The starting design was a 64-residue minibinder that laid two helices against a response regulator transcription factor from Carboxylicivirga.

Target sequence: MNAATIFKVIIVDDCVAFGQSLQFLLSHMPQYEVLAILSDGKDVIEYPHLAQADLIIMDMSMPIINGVDAGKQINYILPDIKLVAVTQNNDMVCLRELVEAGFRGYVLKHSIVEDLANVLNAVLKNELAFPKELVLRNIL

Starting binder sequence: MSKKERKKKRTEEIQLVLLKAIKEIYEILKKIAKAEGKTNEEPTRIVLKLLKYYFKFGDYLSNQ

This is the structural model for those sequences.
Amino acid sequence: MNAATIFKVIIVDDCVAFGQSLQFLLSHMPQYEVLAILSDGKDVIEYPHLAQADLIIMDMSMPIINGVDAGKQINYILPDIKLVAVTQNNDMVCLRELVEAGFRGYVLKHSIVEDLANVLNAVLKNELAFPKELVLRNIL
Amino acid sequence: MSKKERKKKRTEEIQLVLLKAIKEIYEILKKIAKAEGKTNEEPTRIVLKLLKYYFKFGDYLSNQ
């Protein structure tokens, strides 16, 4: 296990249980290291080590600043950081807003164990990890 | 405390208890594997299956 790149991850989520469960899931994926678990979008923008992150996994149900607005700000400031949304909603209108805000992928909460690794890998390769239907209809 | 706040607090409490239990199960399974001279492959498979149901259950609770 030499020369392996360790990708730095920030989790953004206002639910302690979800943030801890996601960190525990990621602990089984040796290529990732969690830098921080932050509770809302303001904490991300103000986080002193934000520039060290390769990925931000953002829960889209945050109550103070919605993740779309936070994503736009981060993408403007530090466009190299890959934004991944976690959501319960797969509505095509909502997914279009995520893409327009600069998110590169998304994962449904209920299938996160099955899907997270593949989504993160695709996003780090600069691919879009959204449903093919969305990609074929509106982004292509 | 509003009805919405009570539901959210209860949901988080349940989720934290379940996550703690899953972490404890993982540690026990790793100890058994080590005592048998085995890797953590099976303990990891089991705990990821438990996490799979944990996330599905959390989604269900959020929608109630």
């Amino acid at each position: 296990m030499n020369a392996a790149t360790i990708f730095k991850v920030i989790i953004v989520d206002d639910c302690v249980a979800f943030g801890q469960s996601l960190q525990f899931l990621l602990s089984h994926m040796p290529q990732y290291e969690v830098l921080a678990i932050l509770s809302d979008g303001k904490d991300v923008i103000e986080y002193p080590h934000l520039a060290q992150a390769d990925l931000i996994i953002m829960d889209m149900s945050m109550p103070i600043i919605n993740g779309v607005d936070a994503g736009k700000q981060i993408n403007y400031i530090l466009p190299d950081i890959k934004l991944v949304a976690v959501t319960q909603n797969n509505d095509m209108v909502c997914l279009r807003e995520l893409v327009e805000a600069g998110f590169r992928g998304y994962v449904l909460k209920h299938s996160i164990v099955e899907d997270l690794a593949n989504v993160l890998n695709a996003v780090l390769k600069n691919e879009l990890a959204f449903p093919k239907e969305l990609v074929l209809r509106n982004i292509l | 405390m509003s009805k919405k706040e009570r539901k959210k607090k209860r949901t988080e409490e349940i989720q934290l208890v379940l996550l703690k239990a899953i972490k404890e199960i993982y540690e026990i399974l790793k100890k058994i594997a080590k005592a048998e001279g085995k890797t953590n492959e099976e303990p990891t498979r089991i705990v990821l299956k438990l996490l799979k149901y944990y996330f599905k259950f959390g989604d269900y609770l959020s929608n109630q």

All structures and all gains or losses in binding described here were computed, and none was confirmed by measurement.

Binder helix 1 ran from target C15 and V16, past A17, Q20 and S21, to F24 and H28. Helix 2 returned alongside it, set binder F55 among target F18, S21, I112 and V113, and reached target E114, H110 and Q88 with charged side chains. Each candidate was compared with the reference, meaning the best design so far, which at first was the starting design. Replacements always refer to the binder.

The first candidate was E12I/F55W. Binder E12 had rested against target C15 and hydrogen-bonded to the backbone of V16, while F55 had occupied its largely hydrophobic site. The pair came out far behind in the prediction, and the binder could not be placed reliably. Isoleucine cannot make that side-chain hydrogen bond, and tryptophan may have been too large, but the two effects could not be separated.

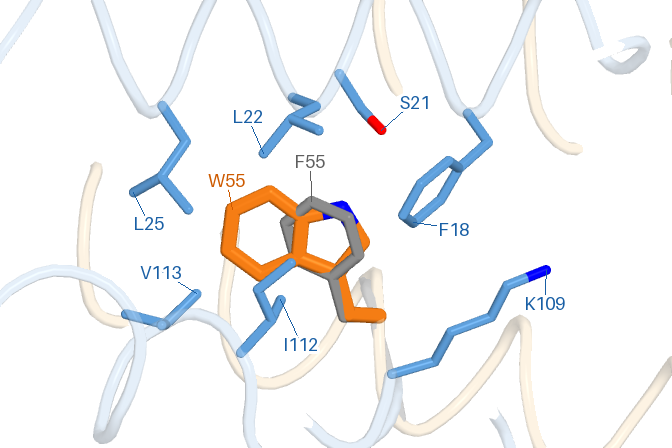
F55W laid onto the earlier pose near target F18, S21, I112 and V113, with the old side chain in gray, the new in orange and target residues in blue. These views use one predicted model apiece and draw its polar contacts as dashes; some don't hold up in repeat predictions, and the text doesn't count them.

L16I/L19D/V47F changed three hydrophobic residues. L16 had touched target V16 and A17, L19 had met target Q20 and S21, and V47 had lain against target F24. The prediction put this candidate far behind, with no dependable binding geometry. Burying a charge at position 19 was a plausible cost, although either of the other changes in shape could have contributed.

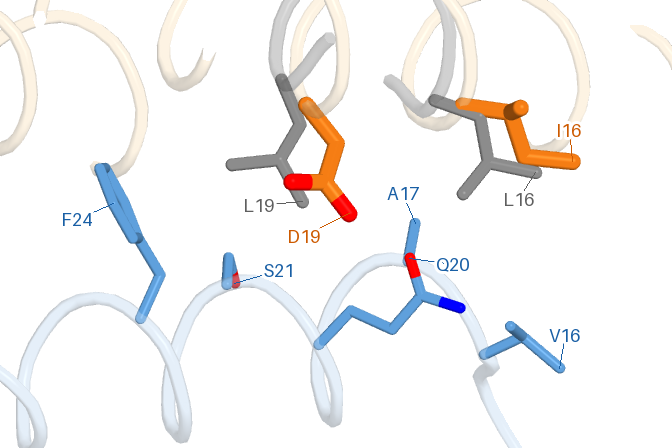
L19D and L16I laid onto the earlier pose, with target V16, A17, Q20, S21 and F24.

In E12M/L48I/D59Q, the old residues were E12, by target C15 and V16; L48, against target H28; and D59, which hydrogen-bonded to target Q88 and touched H110. This candidate also came out far behind. No trustworthy pose emerged, so the loss of a good hydrogen-bond acceptor at position 12 was only one possible cause.

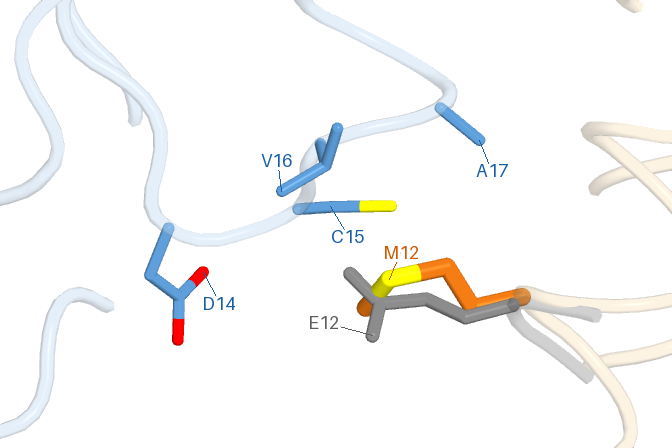
E12M beside target D14, C15, V16 and A17.

K23F/Y26S/T44H altered the other end of the interface. K23 and Y26 had both leaned on target F24, Y26 had also met target H28, and T44 had only grazed that histidine. The result fell far behind in the prediction and left the binder's placement uncertain. A small serine may have failed to cover the surface that the tyrosine ring had covered.

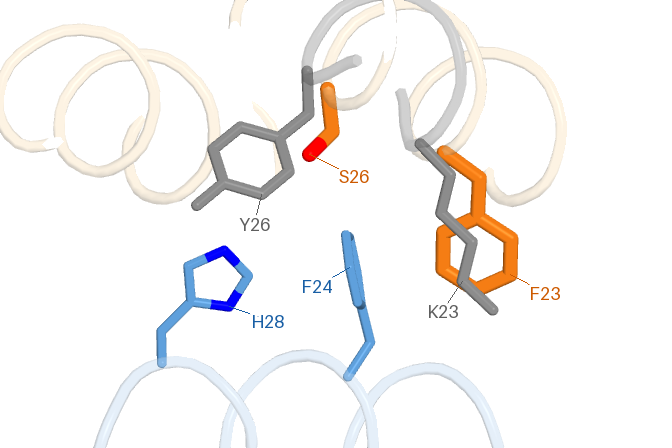
K23F and Y26S with target F24 and H28.

L19Y replaced just the leucine lying against target Q20 and S21. It came out far behind. The binder was modelled in a different pose, with Y19 against target L95, F130 and L134, which suggested that the original site did not readily accommodate so large a ring.

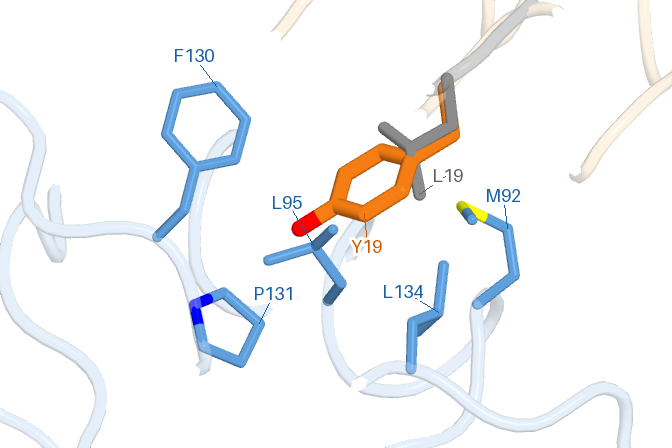
L19Y with target L95, F130 and L134, the old binder laid onto the new pose.

E12V exchanged only the glutamate that touched target C15 and bonded to the V16 backbone. The prediction placed it far behind the reference. Again the pose changed, leaving V12 in faint contact with target I139. Position 12 therefore mattered in its own right, probably because a branched, nonpolar side chain offers nothing to exposed backbone polar groups.

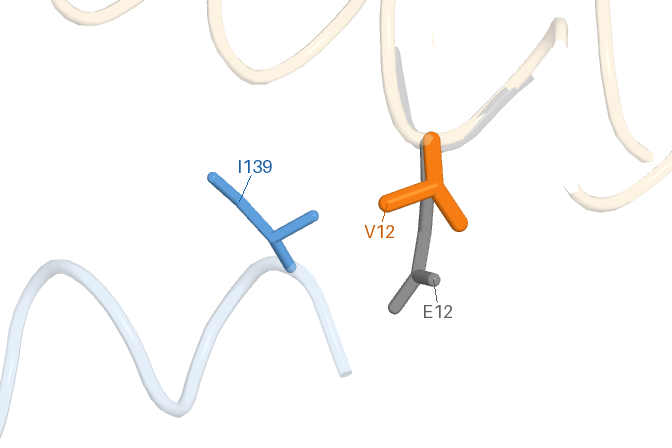
E12V with target I139, the old binder laid onto the new pose.

K8A shortened a lysine that had just brushed target D14. This candidate came out behind, and A8 made no consistent contact with the target. Opposite charges attract even without close packing, so the lysine may have contributed more than its slight contact implied.

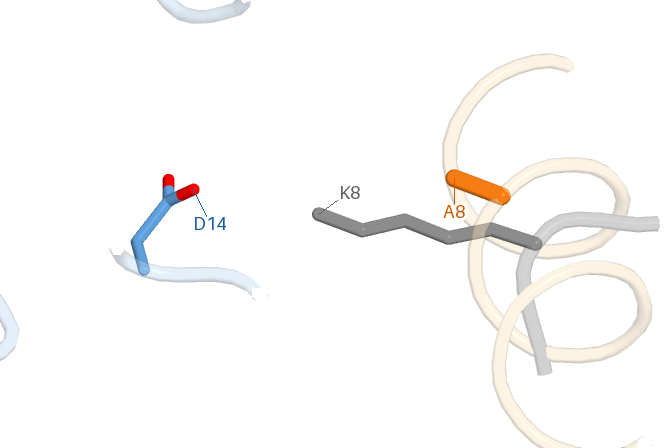
K8A and target D14.

Y54H replaced a tyrosine that had rested on target S21. It came out ahead in the prediction and became the reference. H54 formed a hydrogen bond to S21, and binder L19 gained a contact with target F24. The smaller ring, whose nitrogens can donate or accept a hydrogen bond, appeared to be a better partner for the serine hydroxyl.

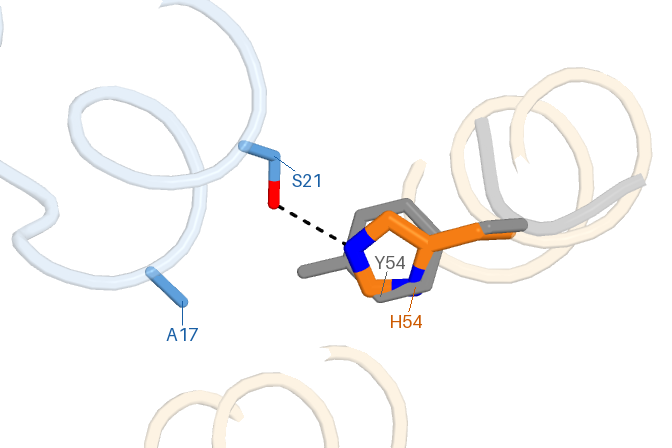
Y54H with target A17 and S21.

With H54 carried forward, the next candidate was E12Q/K23E/F55M. In the reference, E12 touched target C15 and V16 and bonded to the backbone of V16 and A17. K23 lay on target F24, and F55 met target F18, S21, L25, I112 and V113. The combination finished far behind. Q12 kept only the C15 contact, M55 no longer reached L25 or V113, and E23 still touched F24. Binder K56 also lost its hydrogen bond to the backbone of target H110. Lost backbone bonds and a less completely filled hydrophobic site probably shared the blame.

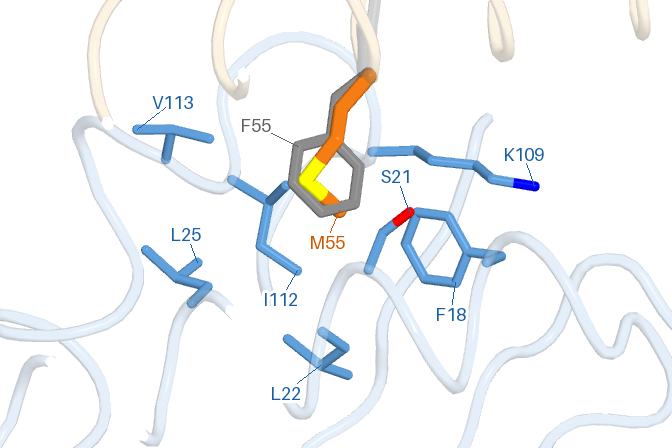
F55M among target F18, S21, L25, I112 and V113.

E12D/Y26F shortened the acid beside target C15, V16 and A17 and removed the hydroxyl from the ring against target F24 and H28. The prediction put this pair ahead, and both replacements joined the reference. Each new residue kept its predecessor's contacts, while binder S62 gained a hydrogen bond to target Q88. Target V16 and A17 sit at the start of a helix, where backbone NH groups are typically free, and a short aspartate may have engaged them with less loss of flexibility. Neither replacement could be credited alone.

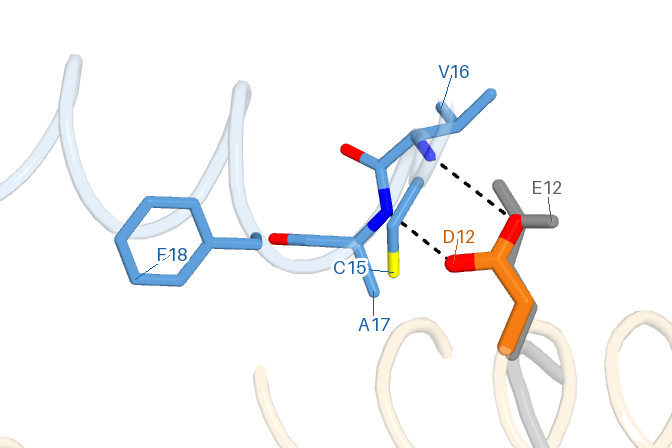
E12D with target C15, V16, A17 and F18.

K23Y/K52E replaced two lysines. K23 had touched target F24, and K52 had lain against target V113 and E114, forming a salt bridge with the latter. This candidate came out far behind in the prediction. Y23 still met F24, although binder L19 no longer did, and E52 now held a negative charge close to E114. Repulsion in place of attraction was the likeliest explanation, though it was not isolated.

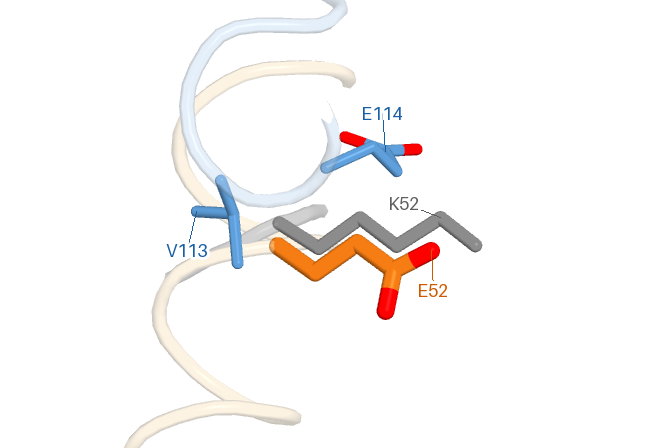
K52E beside target V113 and E114.

Q15V changed a glutamine that had scarcely reached target A17. It came out about level with the reference and was not kept. V15 settled against A17 and binder D59 regained a hydrogen bond to target Q88, but binder D12 lost its contact with target V16 and both backbone bonds. The gains and losses may have cancelled.

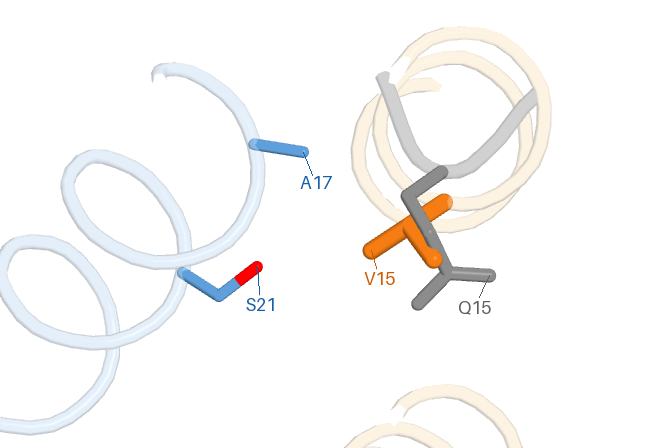
Q15V with target A17 and S21.

D12Y put an aromatic ring in place of the aspartate that touched target C15 and V16 and bonded to the V16 and A17 backbone. The candidate fell behind in the prediction. Y12 retained only the C15 contact, and the bond from binder S62 to target Q88 disappeared. Tyrosine is presumably too long to bring its hydroxyl to the same backbone groups.

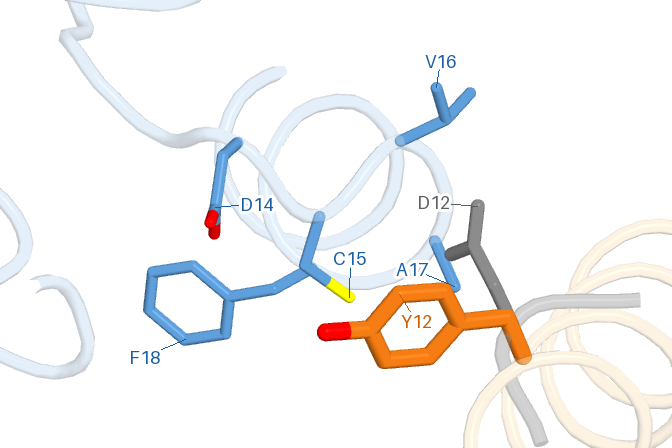
D12Y near target D14, C15, V16, A17 and F18.

D12N/D59H/S62L changed that same aspartate along with D59, then touching target H110, and S62, then bonded to target Q88. This candidate came out ahead, and all three replacements were carried forward. N12 held the C15 contact and both backbone bonds, so these did not require a charge. H59 stayed against H110 and bonded to both the backbone and side chain of Q88, while L62 rested against that glutamine. Fuller engagement of the Q88 loop was a reasonable explanation, but each replacement's share was unknown.

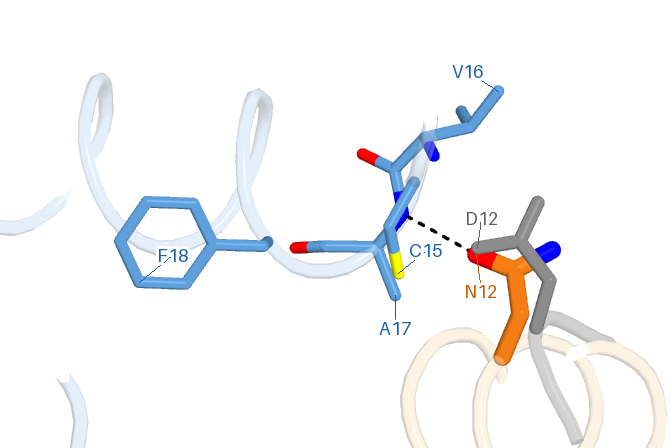
D12N with target C15, V16, A17 and F18.

In L16Q/K56I, the leucine had covered target V16 and A17, and the lysine had made a salt bridge with target E114 and a hydrogen bond to the H110 backbone. The prediction left the pair behind the new reference. Q16 touched only A17, I56 merely skimmed H110, and binder H59 lost its bond to the backbone of target Q88. Isoleucine can make neither of the lysine's polar interactions, which probably added to the cost of thinner packing at position 16.

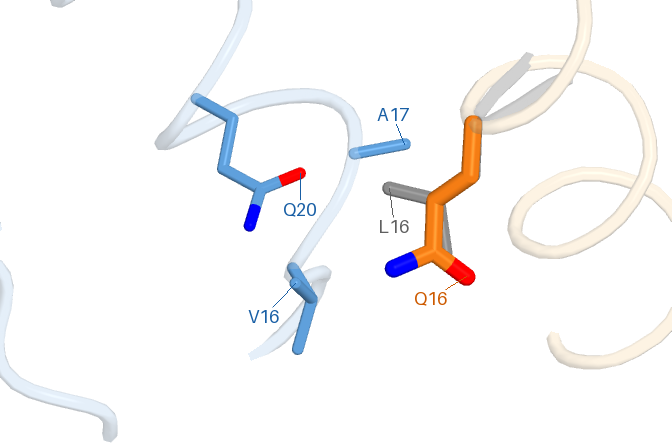
L16Q with target V16, A17 and Q20.

Q15N/F26Y shortened the glutamine at the fringe of target A17 and restored the hydroxyl to the ring against target F24 and H28. It came out far behind. Both new residues touched the same partners as before, so the contacts did not explain the drop.

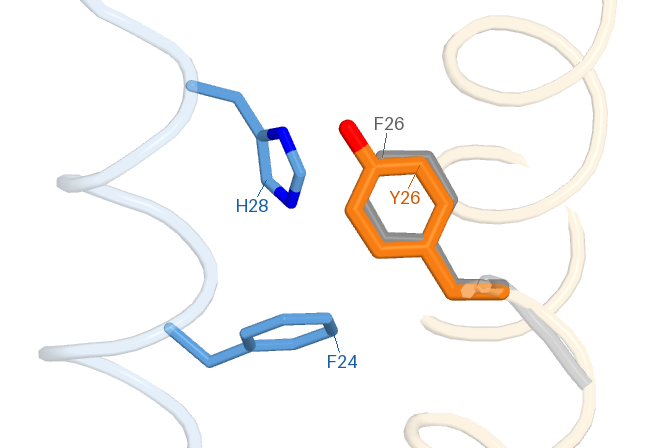
F26Y beside target F24 and H28.

N12D/L16K/F26Y involved the asparagine bonded to the backbone of target V16 and A17, the leucine covering those two residues, and the ring on target F24 and H28. It finished roughly level in the prediction, and the reference stood. All of those contacts persisted, while D12 added one with target V16 and binder K8 added one with target C15. The hydrocarbon stem of K16 may have stood in for leucine. Because Y26 was present here too, either it was not very costly in itself or the other replacements offset it.

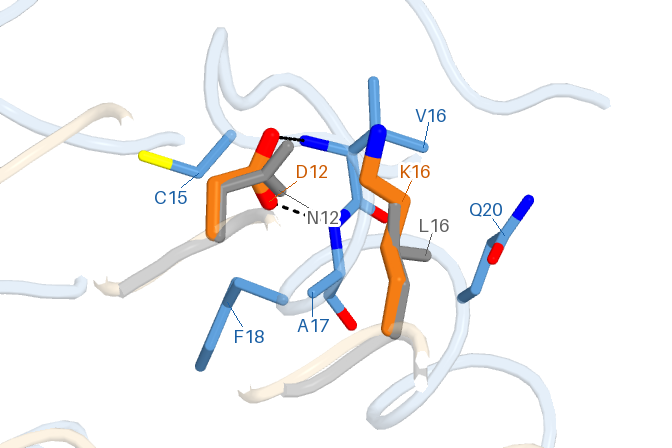
N12D and L16K with target C15, V16, A17, F18 and Q20.

The best design overall carried E12N/Y26F/Y54H/D59H/S62L relative to the start. It came out far ahead of the starting design in the prediction, with a confidently modelled interface.

Final binder sequence: MSKKERKKKRTNEIQLVLLKAIKEIFEILKKIAKAEGKTNEEPTRIVLKLLKYHFKFGHYLLNQ

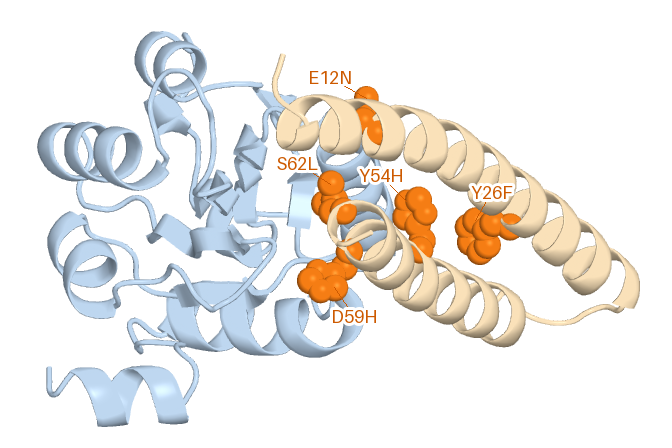
The whole final complex, with the target in pale blue, the binder in pale orange and the side chains that differ from the start as orange spheres.

Taken together, the predictions favored a hydrophobic center with well-matched polar contacts around it. In that center, binder F55 sat among target F18, S21, I112 and V113, and binder L16 and L19 followed the target helix. Binder K23, F26, V47, L48 and L51 covered the patch formed by target F24, L25 and H28. Leucine was clearly preferred to tyrosine at position 19. Aspartate there, serine at 26, and tryptophan or methionine at 55 also looked worth avoiding, although each was seen only alongside other replacements.

Among the polar positions, the predictions favored a short hydrogen-bond acceptor, asparagine or aspartate, at binder position 12, facing the backbone of target V16 and A17. Every candidate with a nonpolar or aromatic residue there fell behind. Histidine at 54, bonded to target S21, was the one gain traced to a single replacement, while histidine at 59 and leucine at 62 were favored as part of a set, both meeting target Q88. The predictions also favored keeping binder K8 near target D14, with which it formed a salt bridge in the final model, and binder K52 and K56 near target E114. Candidates that removed or reversed those positive charges all came out behind.